# Side-chain replacements in a minibinder against a bacterial glutaredoxin domain-containing protein

The target was a glutaredoxin domain-containing protein from bacteria.

Target sequence: MDLYIKPECPWCIAVVAWLKKNGYRYREHDVIADQNRFDEMVEMTGQSFAPSMRLQVEGSVDKILSDFGVEELVDFIEEVGLEADDI

Starting binder sequence: MSLEEFFQIALERMGEENAIEFVNHVLKTTGFSYSDEVAREIIDQAERRAKRRALRRAARLGLLKLLQ

Backbone model:
Amino acid sequence: MDLYIKPECPWCIAVVAWLKKNGYRYREHDVIADQNRFDEMVEMTGQSFAPSMRLQVEGSVDKILSDFGVEELVDFIEEVGLEADDI
Amino acid sequence: MSLEEFFQIALERMGEENAIEFVNHVLKTTGFSYSDEVAREIIDQAERRAKRRALRRAARLGLLKLLQ
Repeated sequence: MDLYIKPECPWCIAVVAWLKKNGYRYREHDVIADQNRFDEMVEMTGQSFAPSMRLQVEGSVDKILSDFGVEELVDFIEEVGLEADDI
Repeated sequence: MSLEEFFQIALERMGEENAIEFVNHVLKTTGFSYSDEVAREIIDQAERRAKRRALRRAARLGLLKLLQ
């Protein structure tokens, strides 16, 4: 999971906290600090709001979620059947 | 921008219920420490999310009306 975040975004903070609490692994991209990751997020989603993510799913095209919160994330995880990594 | 000004702008853009929920979320997460530019961007995002929520609610209500 590639997660695109802005450090001062309240929905980003909530999503990151939820992922950590539930043991999900992700690669975090700060789009404020890294212009290349910002450009990548905009190209990927067609918009500039965070958080946004890309999930590589075996046997399928990558799944994109944009301008989302914890509610949308939970629904997506259930739909895809994504399992948390063991500690 | 002050927290009071931030809340007044939110009230104007998304109404009392959405603005209270939004500002409470900000306080719970970041504690409101934004430059004017960042504060305006976050308000824009909150307004967009509130409109999206309202459109989903309207679609549900229309469907319920059809099923009656």

All structures and binding outcomes described here were computational predictions, and none was measured experimentally.

## The helices facing target Trp11 and Phe49

The first step, F22L, replaced a phenylalanine in the binder's second helix that rested against target Trp11. Computed binding was essentially unchanged, and the starting design remained the reference, the best design so far. Leu22 still touched Trp11, suggesting that this contact did not require an aromatic ring.

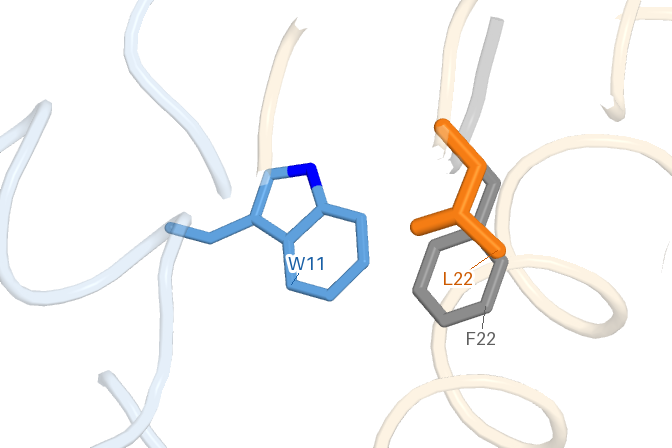
F22L beside target Trp11, with the old side chain in gray, the new one in orange and the target in blue. These views use one predicted model apiece and draw its polar contacts as dashes; only those that persist from model to model count as bonds in the text.

In the third helix, R48Y replaced an arginine that hydrogen-bonded to target Gln47, lay against Phe49 and formed a salt bridge with Asp67. The variant was expected to be a much weaker binder and was set aside. Its complex could not be modelled reliably, so a poor fit of the large, rigid ring was only a conjecture.

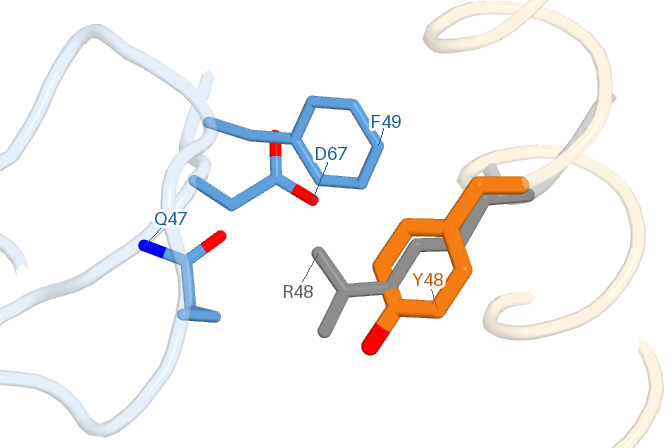
R48Y with target Gln47, Phe49 and Asp67.

T29L exchanged a second-helix threonine, in contact with target Pro10 and Ile13, for leucine. Computed binding fell sharply. No dependable binding geometry emerged to explain why a nonpolar side chain fared so poorly beside these nonpolar residues.

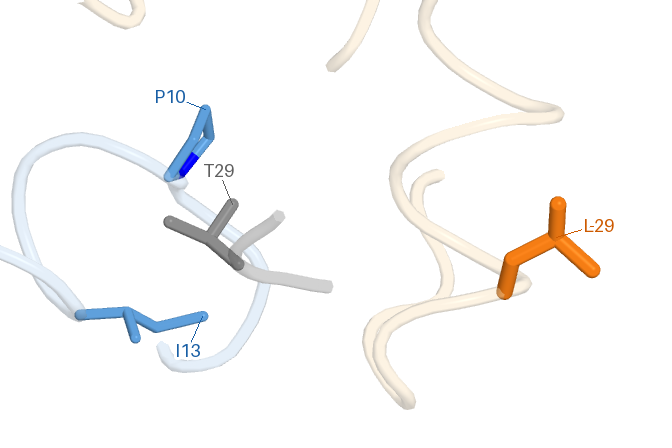
T29L, laid onto the earlier design's pose, with target Pro10 and Ile13.

D44L removed a negative charge from the third helix, where the aspartate had no persistent target contact. The replacement was predicted to be very harmful. The binder's placement became uncertain, and any role of its Asp44 was presumably indirect.

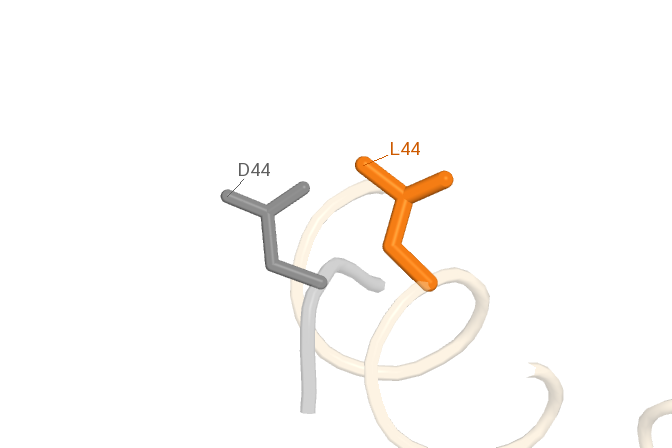
D44L, with no target residue near enough to be drawn.

The next step, T29Y, put tyrosine in place of the threonine beside target Pro10 and Ile13. It was predicted to be harmless but offered no gain, and the reference kept threonine. Tyr29 held both contacts and reached target Ala14, while binder Thr30 gained target Pro10 and lost Ile13. The surrounding packing apparently adjusted to accommodate the ring.

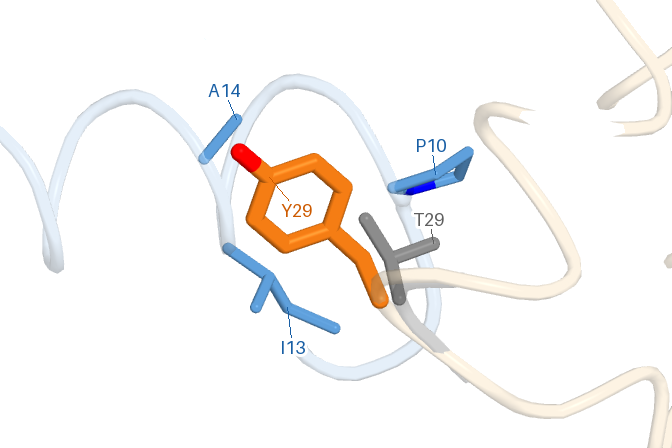
T29Y with target Pro10, Ile13 and Ala14.

A46W introduced tryptophan at a third-helix alanine that touched target Trp11. This was expected to reduce affinity greatly. No reliable complex was obtained, but a site where a methyl group already reached the target probably had little room for an indole ring.

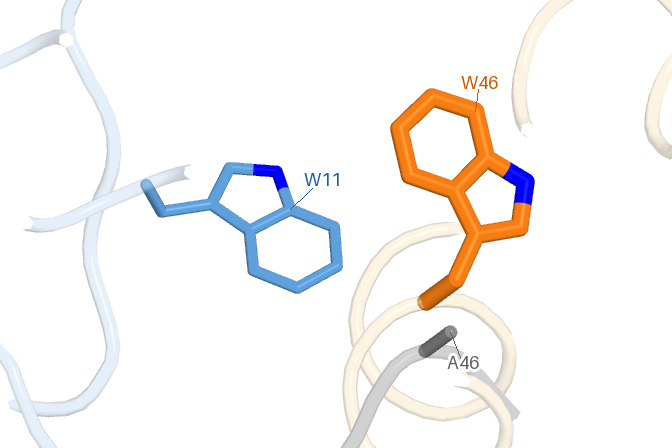
A46W beside target Trp11.

R48H substituted histidine for the arginine that engaged target Gln47, Phe49 and Asp67. The modelled interaction got stronger, and this variant became the reference. His48 retained only the contact with Phe49 at this step, so the salt bridge was evidently dispensable. Its compact ring may have suited the space beside Phe49 better than either flexible arginine or larger tyrosine.

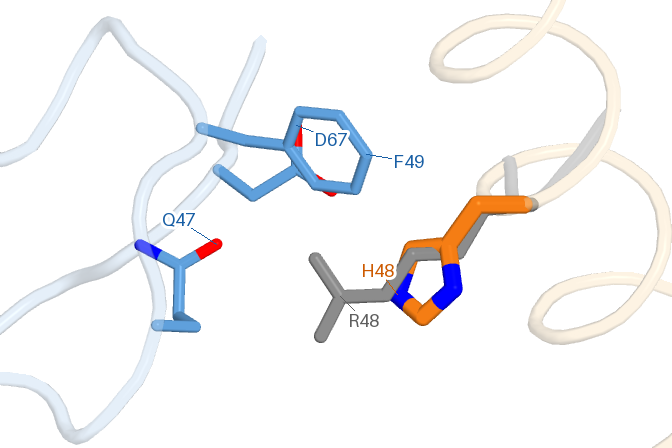
R48H with target Gln47, Phe49 and Asp67.

## The edge of the interface and the binder's connecting loop

V26I lengthened a second-helix valine that lay against target Pro10. Computed binding went down. Ile26 still met Pro10 and binder Thr30 now did too, but binder His25 lost its hydrogen bond to the Pro10 backbone, and Thr29 parted from target Ile13. The extra carbon may have nudged the helix out of position.

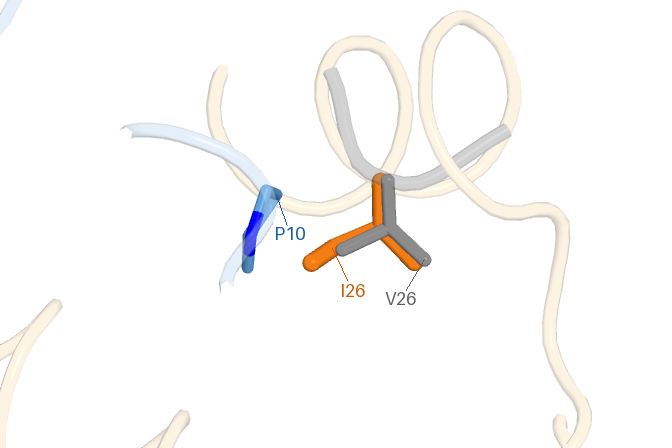
V26I beside target Pro10.

Near the far end of the third helix, G62R replaced a glycine that made no lasting contact with the target. The replacement was predicted to be helpful and joined His48 in the reference. Arg62 made no lasting contact either, so the interface did not explain the gain. Arginine favors helices more than glycine does and may have steadied the binder itself.

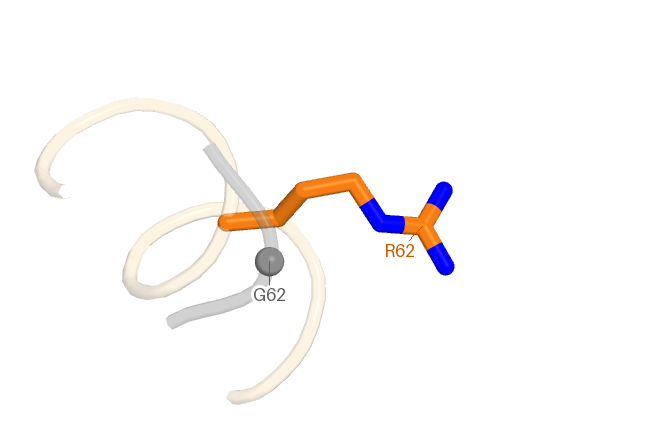
G62R, with the old binder laid onto the new pose and no target residue close enough to draw.

S33P placed proline in the loop between the second and third helices, where serine had only grazed target Glu8. The modelled interaction became far weaker. Pro33 had no stable target contact, and the interface rearranged: binder Phe22 and His25 lost their packing, while binder Leu3 met target Pro10 and Trp11, and binder Glu4 hydrogen-bonded to Trp11. Proline's restricted backbone may have altered the loop and the way the helices approached the target.

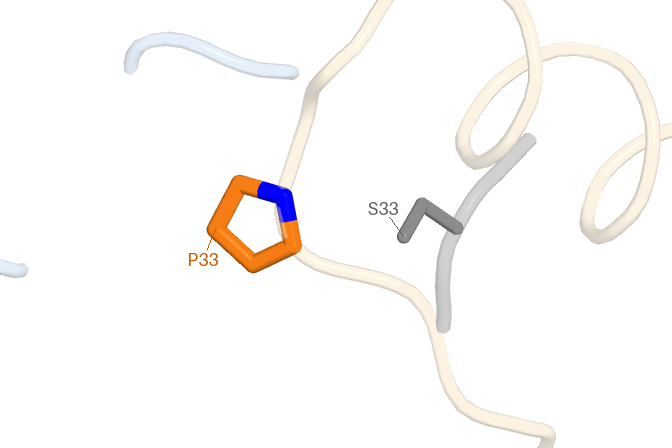
S33P, with the old binder laid onto the new pose and no target residue within drawing range.

S33N exchanged the same serine, at the fringe of target Glu8, for asparagine. Expected affinity stayed about level, and serine was retained. Asn33 brushed Glu8 just as lightly, consistent with a site more sensitive to backbone freedom than to the choice of small polar side chain.

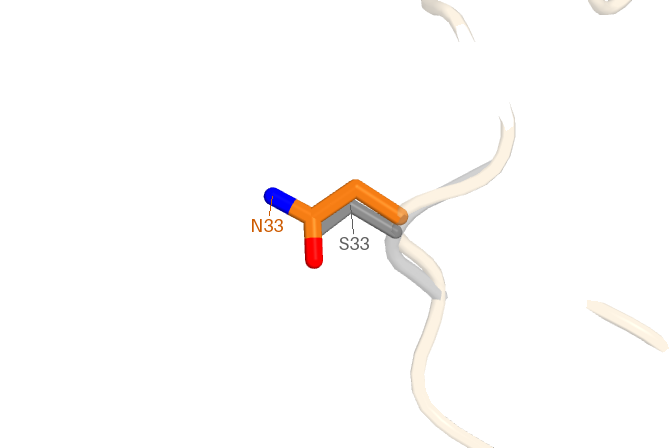
S33N, with no target residue close enough to appear.

## Around the target backbone at Ala50 and Glu8

Q45N shortened a third-helix glutamine that packed against target Trp11 and Phe49 and hydrogen-bonded to Asp67 and the backbone of Ala50. Computed binding dropped steeply. Asn45 kept these contacts except the bond to Ala50, which the shorter amide probably could not reach. Among other shifts, binder Arg49 lost its salt bridge to target Asp67, and binder Arg53 formed one with target Glu71.

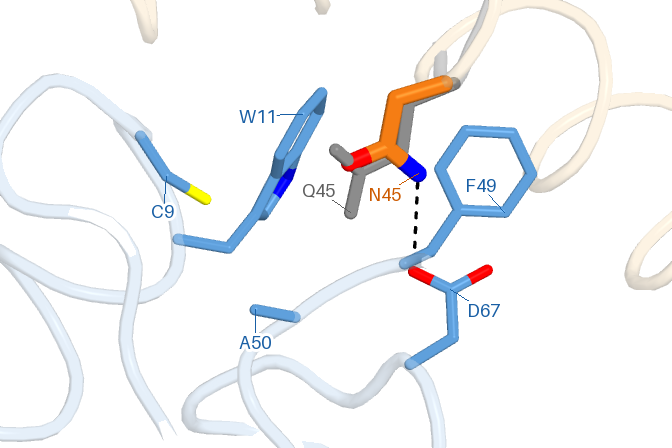
Q45N with target Cys9, Trp11, Phe49, Ala50 and Asp67.

H25F put a nonpolar ring in place of the second-helix histidine resting on target Pro10 and Trp11. The replacement was predicted to be neutral and was not carried forward. Phe25 preserved both contacts and added target Ala14, suggesting that either ring could cover this patch and that the extra reach contributed little.

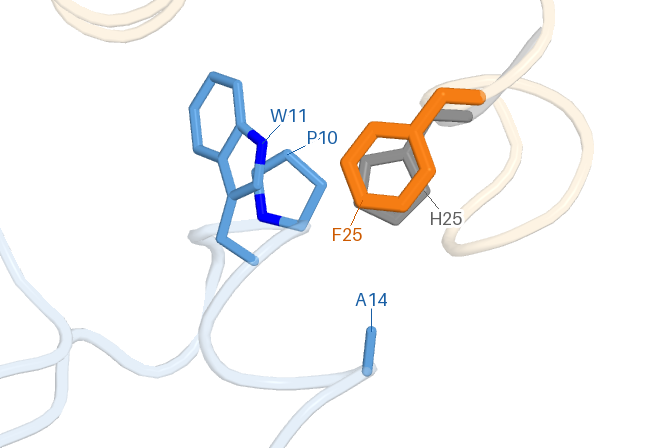
H25F with target Pro10, Trp11 and Ala14.

I42N brought a polar amide to the third helix, where isoleucine had packed against target Pro10 and Trp11. It was expected to enhance affinity and entered the reference alongside His48 and Arg62. Asn42 gave up that packing and hydrogen-bonded to the backbone of target Glu8, while binder Tyr34 lost both its backbone bond and its packing there. Binder Thr30 moved from target Ile13 to Glu8. A short side chain projecting from a helix may have anchored the target backbone better than the loop tyrosine had.

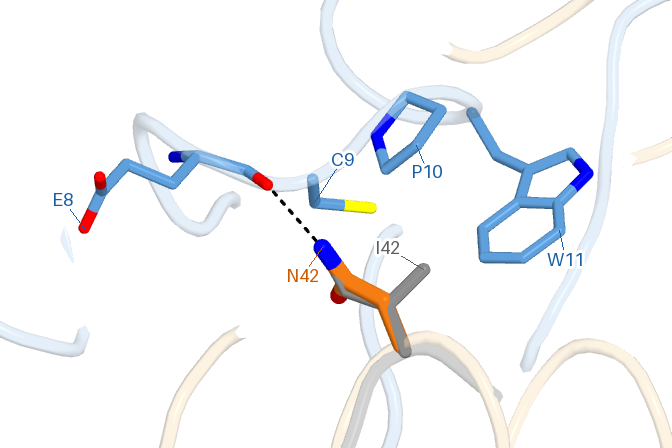
I42N with target Glu8, Cys9, Pro10 and Trp11.

V26T swapped a methyl group for a hydroxyl on the binder valine that now only skimmed target Pro10. The variant was expected to be a weaker binder. Thr26 remained equally peripheral and binder Thr30 regained target Ile13, so the contacts gave no clear cause. Together with V26I, the result hinted that both valine's size and its nonpolar character mattered.

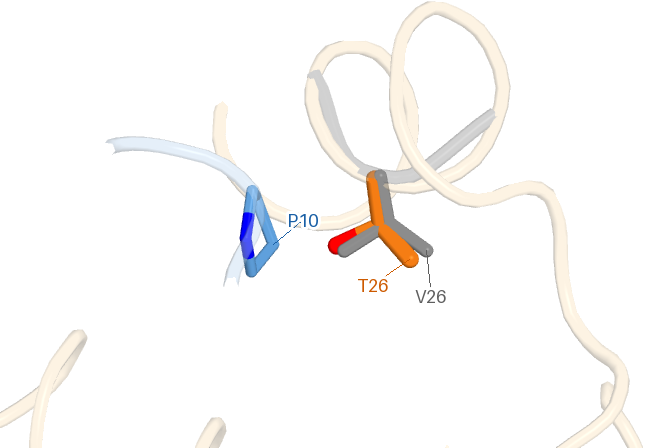
V26T beside target Pro10.

T29Y was then made in the current reference, whose Thr29 still touched target Pro10 and Ile13. Computed binding went down markedly. Tyr29 again added target Ala14, while binder Thr30 shifted from target Glu8 to Ile13 and binder Tyr34 recovered its bond to the Glu8 backbone. The ring, tolerated in the starting design, may have conflicted with the arrangement around binder Asn42, although the two backgrounds also differed at positions 48 and 62.

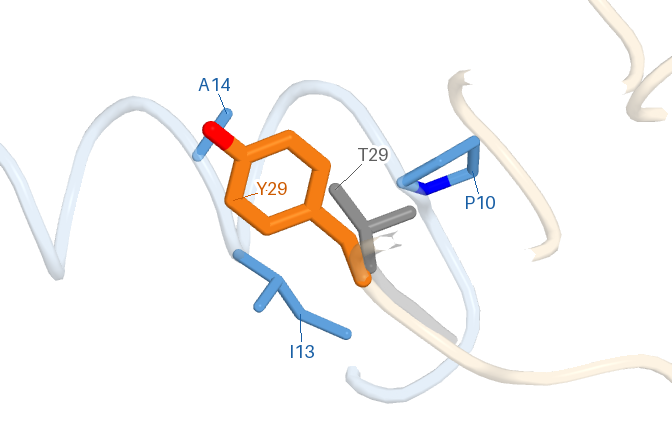
T29Y with target Pro10, Ile13 and Ala14.

Q45M removed the amide that linked the binder to target Ala50 and Asp67, leaving a side chain of similar length beside Trp11 and Phe49. The modelled interaction got much weaker. Met45 packed against target Cys9, Trp11 and Phe49 but formed neither hydrogen bond, suggesting that added packing could not substitute for those bonds.

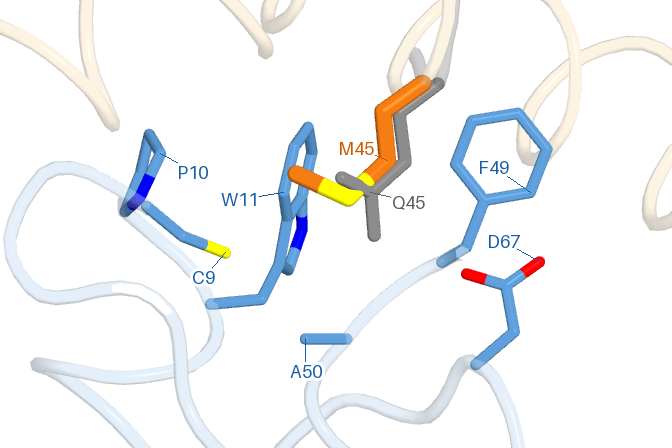
Q45M with target Cys9, Pro10, Trp11, Phe49, Ala50 and Asp67.

Q45I set a branched hydrocarbon in place of the same glutamine, amid target Trp11, Phe49, Ala50 and Asp67. It was predicted to be strongly harmful. Ile45 kept only the contacts with the aromatic rings, although binder Arg49 gained target Phe68 and binder Arg52 paired with target Glu72. Every replacement of Gln45 had lost the Ala50 backbone bond, making that the likeliest shared cause.

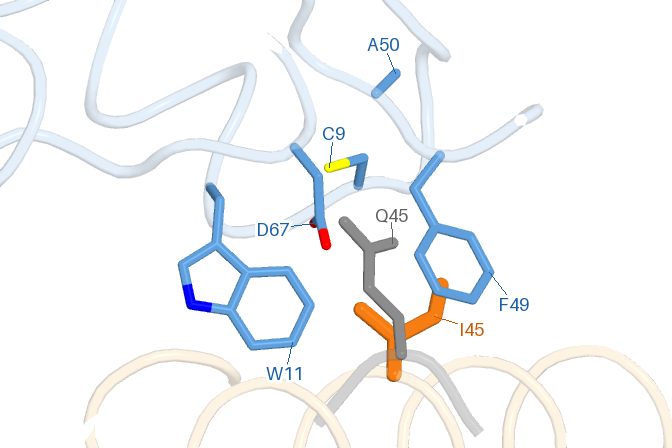
Q45I with target Cys9, Trp11, Phe49, Ala50 and Asp67.

N42W replaced the asparagine bonded to the backbone of target Glu8 with tryptophan. A large loss of affinity was expected. Trp42 spread across target Lys6, Glu8, Cys9 and Pro10 without that bond, and binder Thr30 and Val38 lost their packing against Glu8. Binder Tyr34 regained its bond there, but neither this nor the broad ring contact appeared to compensate for the lost amide.

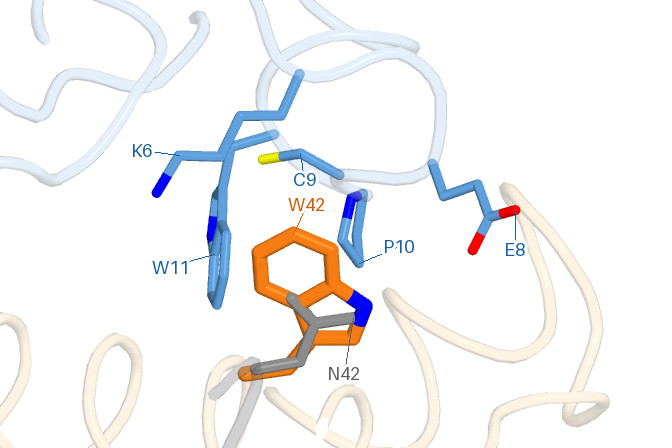
N42W with target Lys6, Glu8, Cys9, Pro10 and Trp11.

## The interface as a whole

The best design combined R48H, G62R and I42N. It had a confidently modelled interface and was expected to be a far stronger binder than the starting design.

Final binder sequence: MSLEEFFQIALERMGEENAIEFVNHVLKTTGFSYSDEVARENIDQAEHRAKRRALRRAARLRLLKLLQ

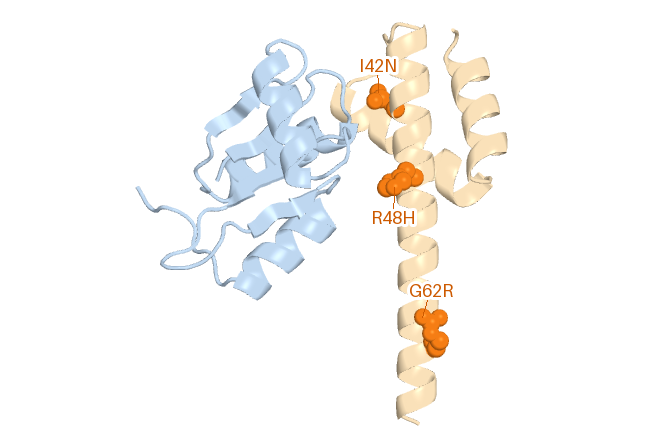
The whole final complex, with the target in pale blue, the binder in pale orange and side chains that differ from the start as orange spheres.

The predictions favored a third helix whose polar side chains reached the target backbone: Asn42 at target Glu8, and a full-length Gln45 at target Ala50. Binder position 48 was best served by a compact histidine against target Phe49, which in the final model also hydrogen-bonded to Asp67. Binder Arg49 and Arg52 formed salt bridges with target Asp67, Arg49 also with Glu72, and binder Glu41 with target Lys6, although none of these three positions was varied.

On the binder's second helix, the predictions accepted phenylalanine or leucine at position 22 and histidine or phenylalanine at 25, covering the target patch at Pro10 and Trp11. They favored keeping binder Val26, Thr29, Asp44 and a small Ala46, with arginine preferred to glycine at 62, outside the interface. They disfavored tryptophan at binder positions 42 and 46, tyrosine at 48, proline at 33, and shorter or nonpolar substitutes for Gln45. Overall, computed binding depended more on well-placed hydrogen bonds and close fit than on touching more of the target.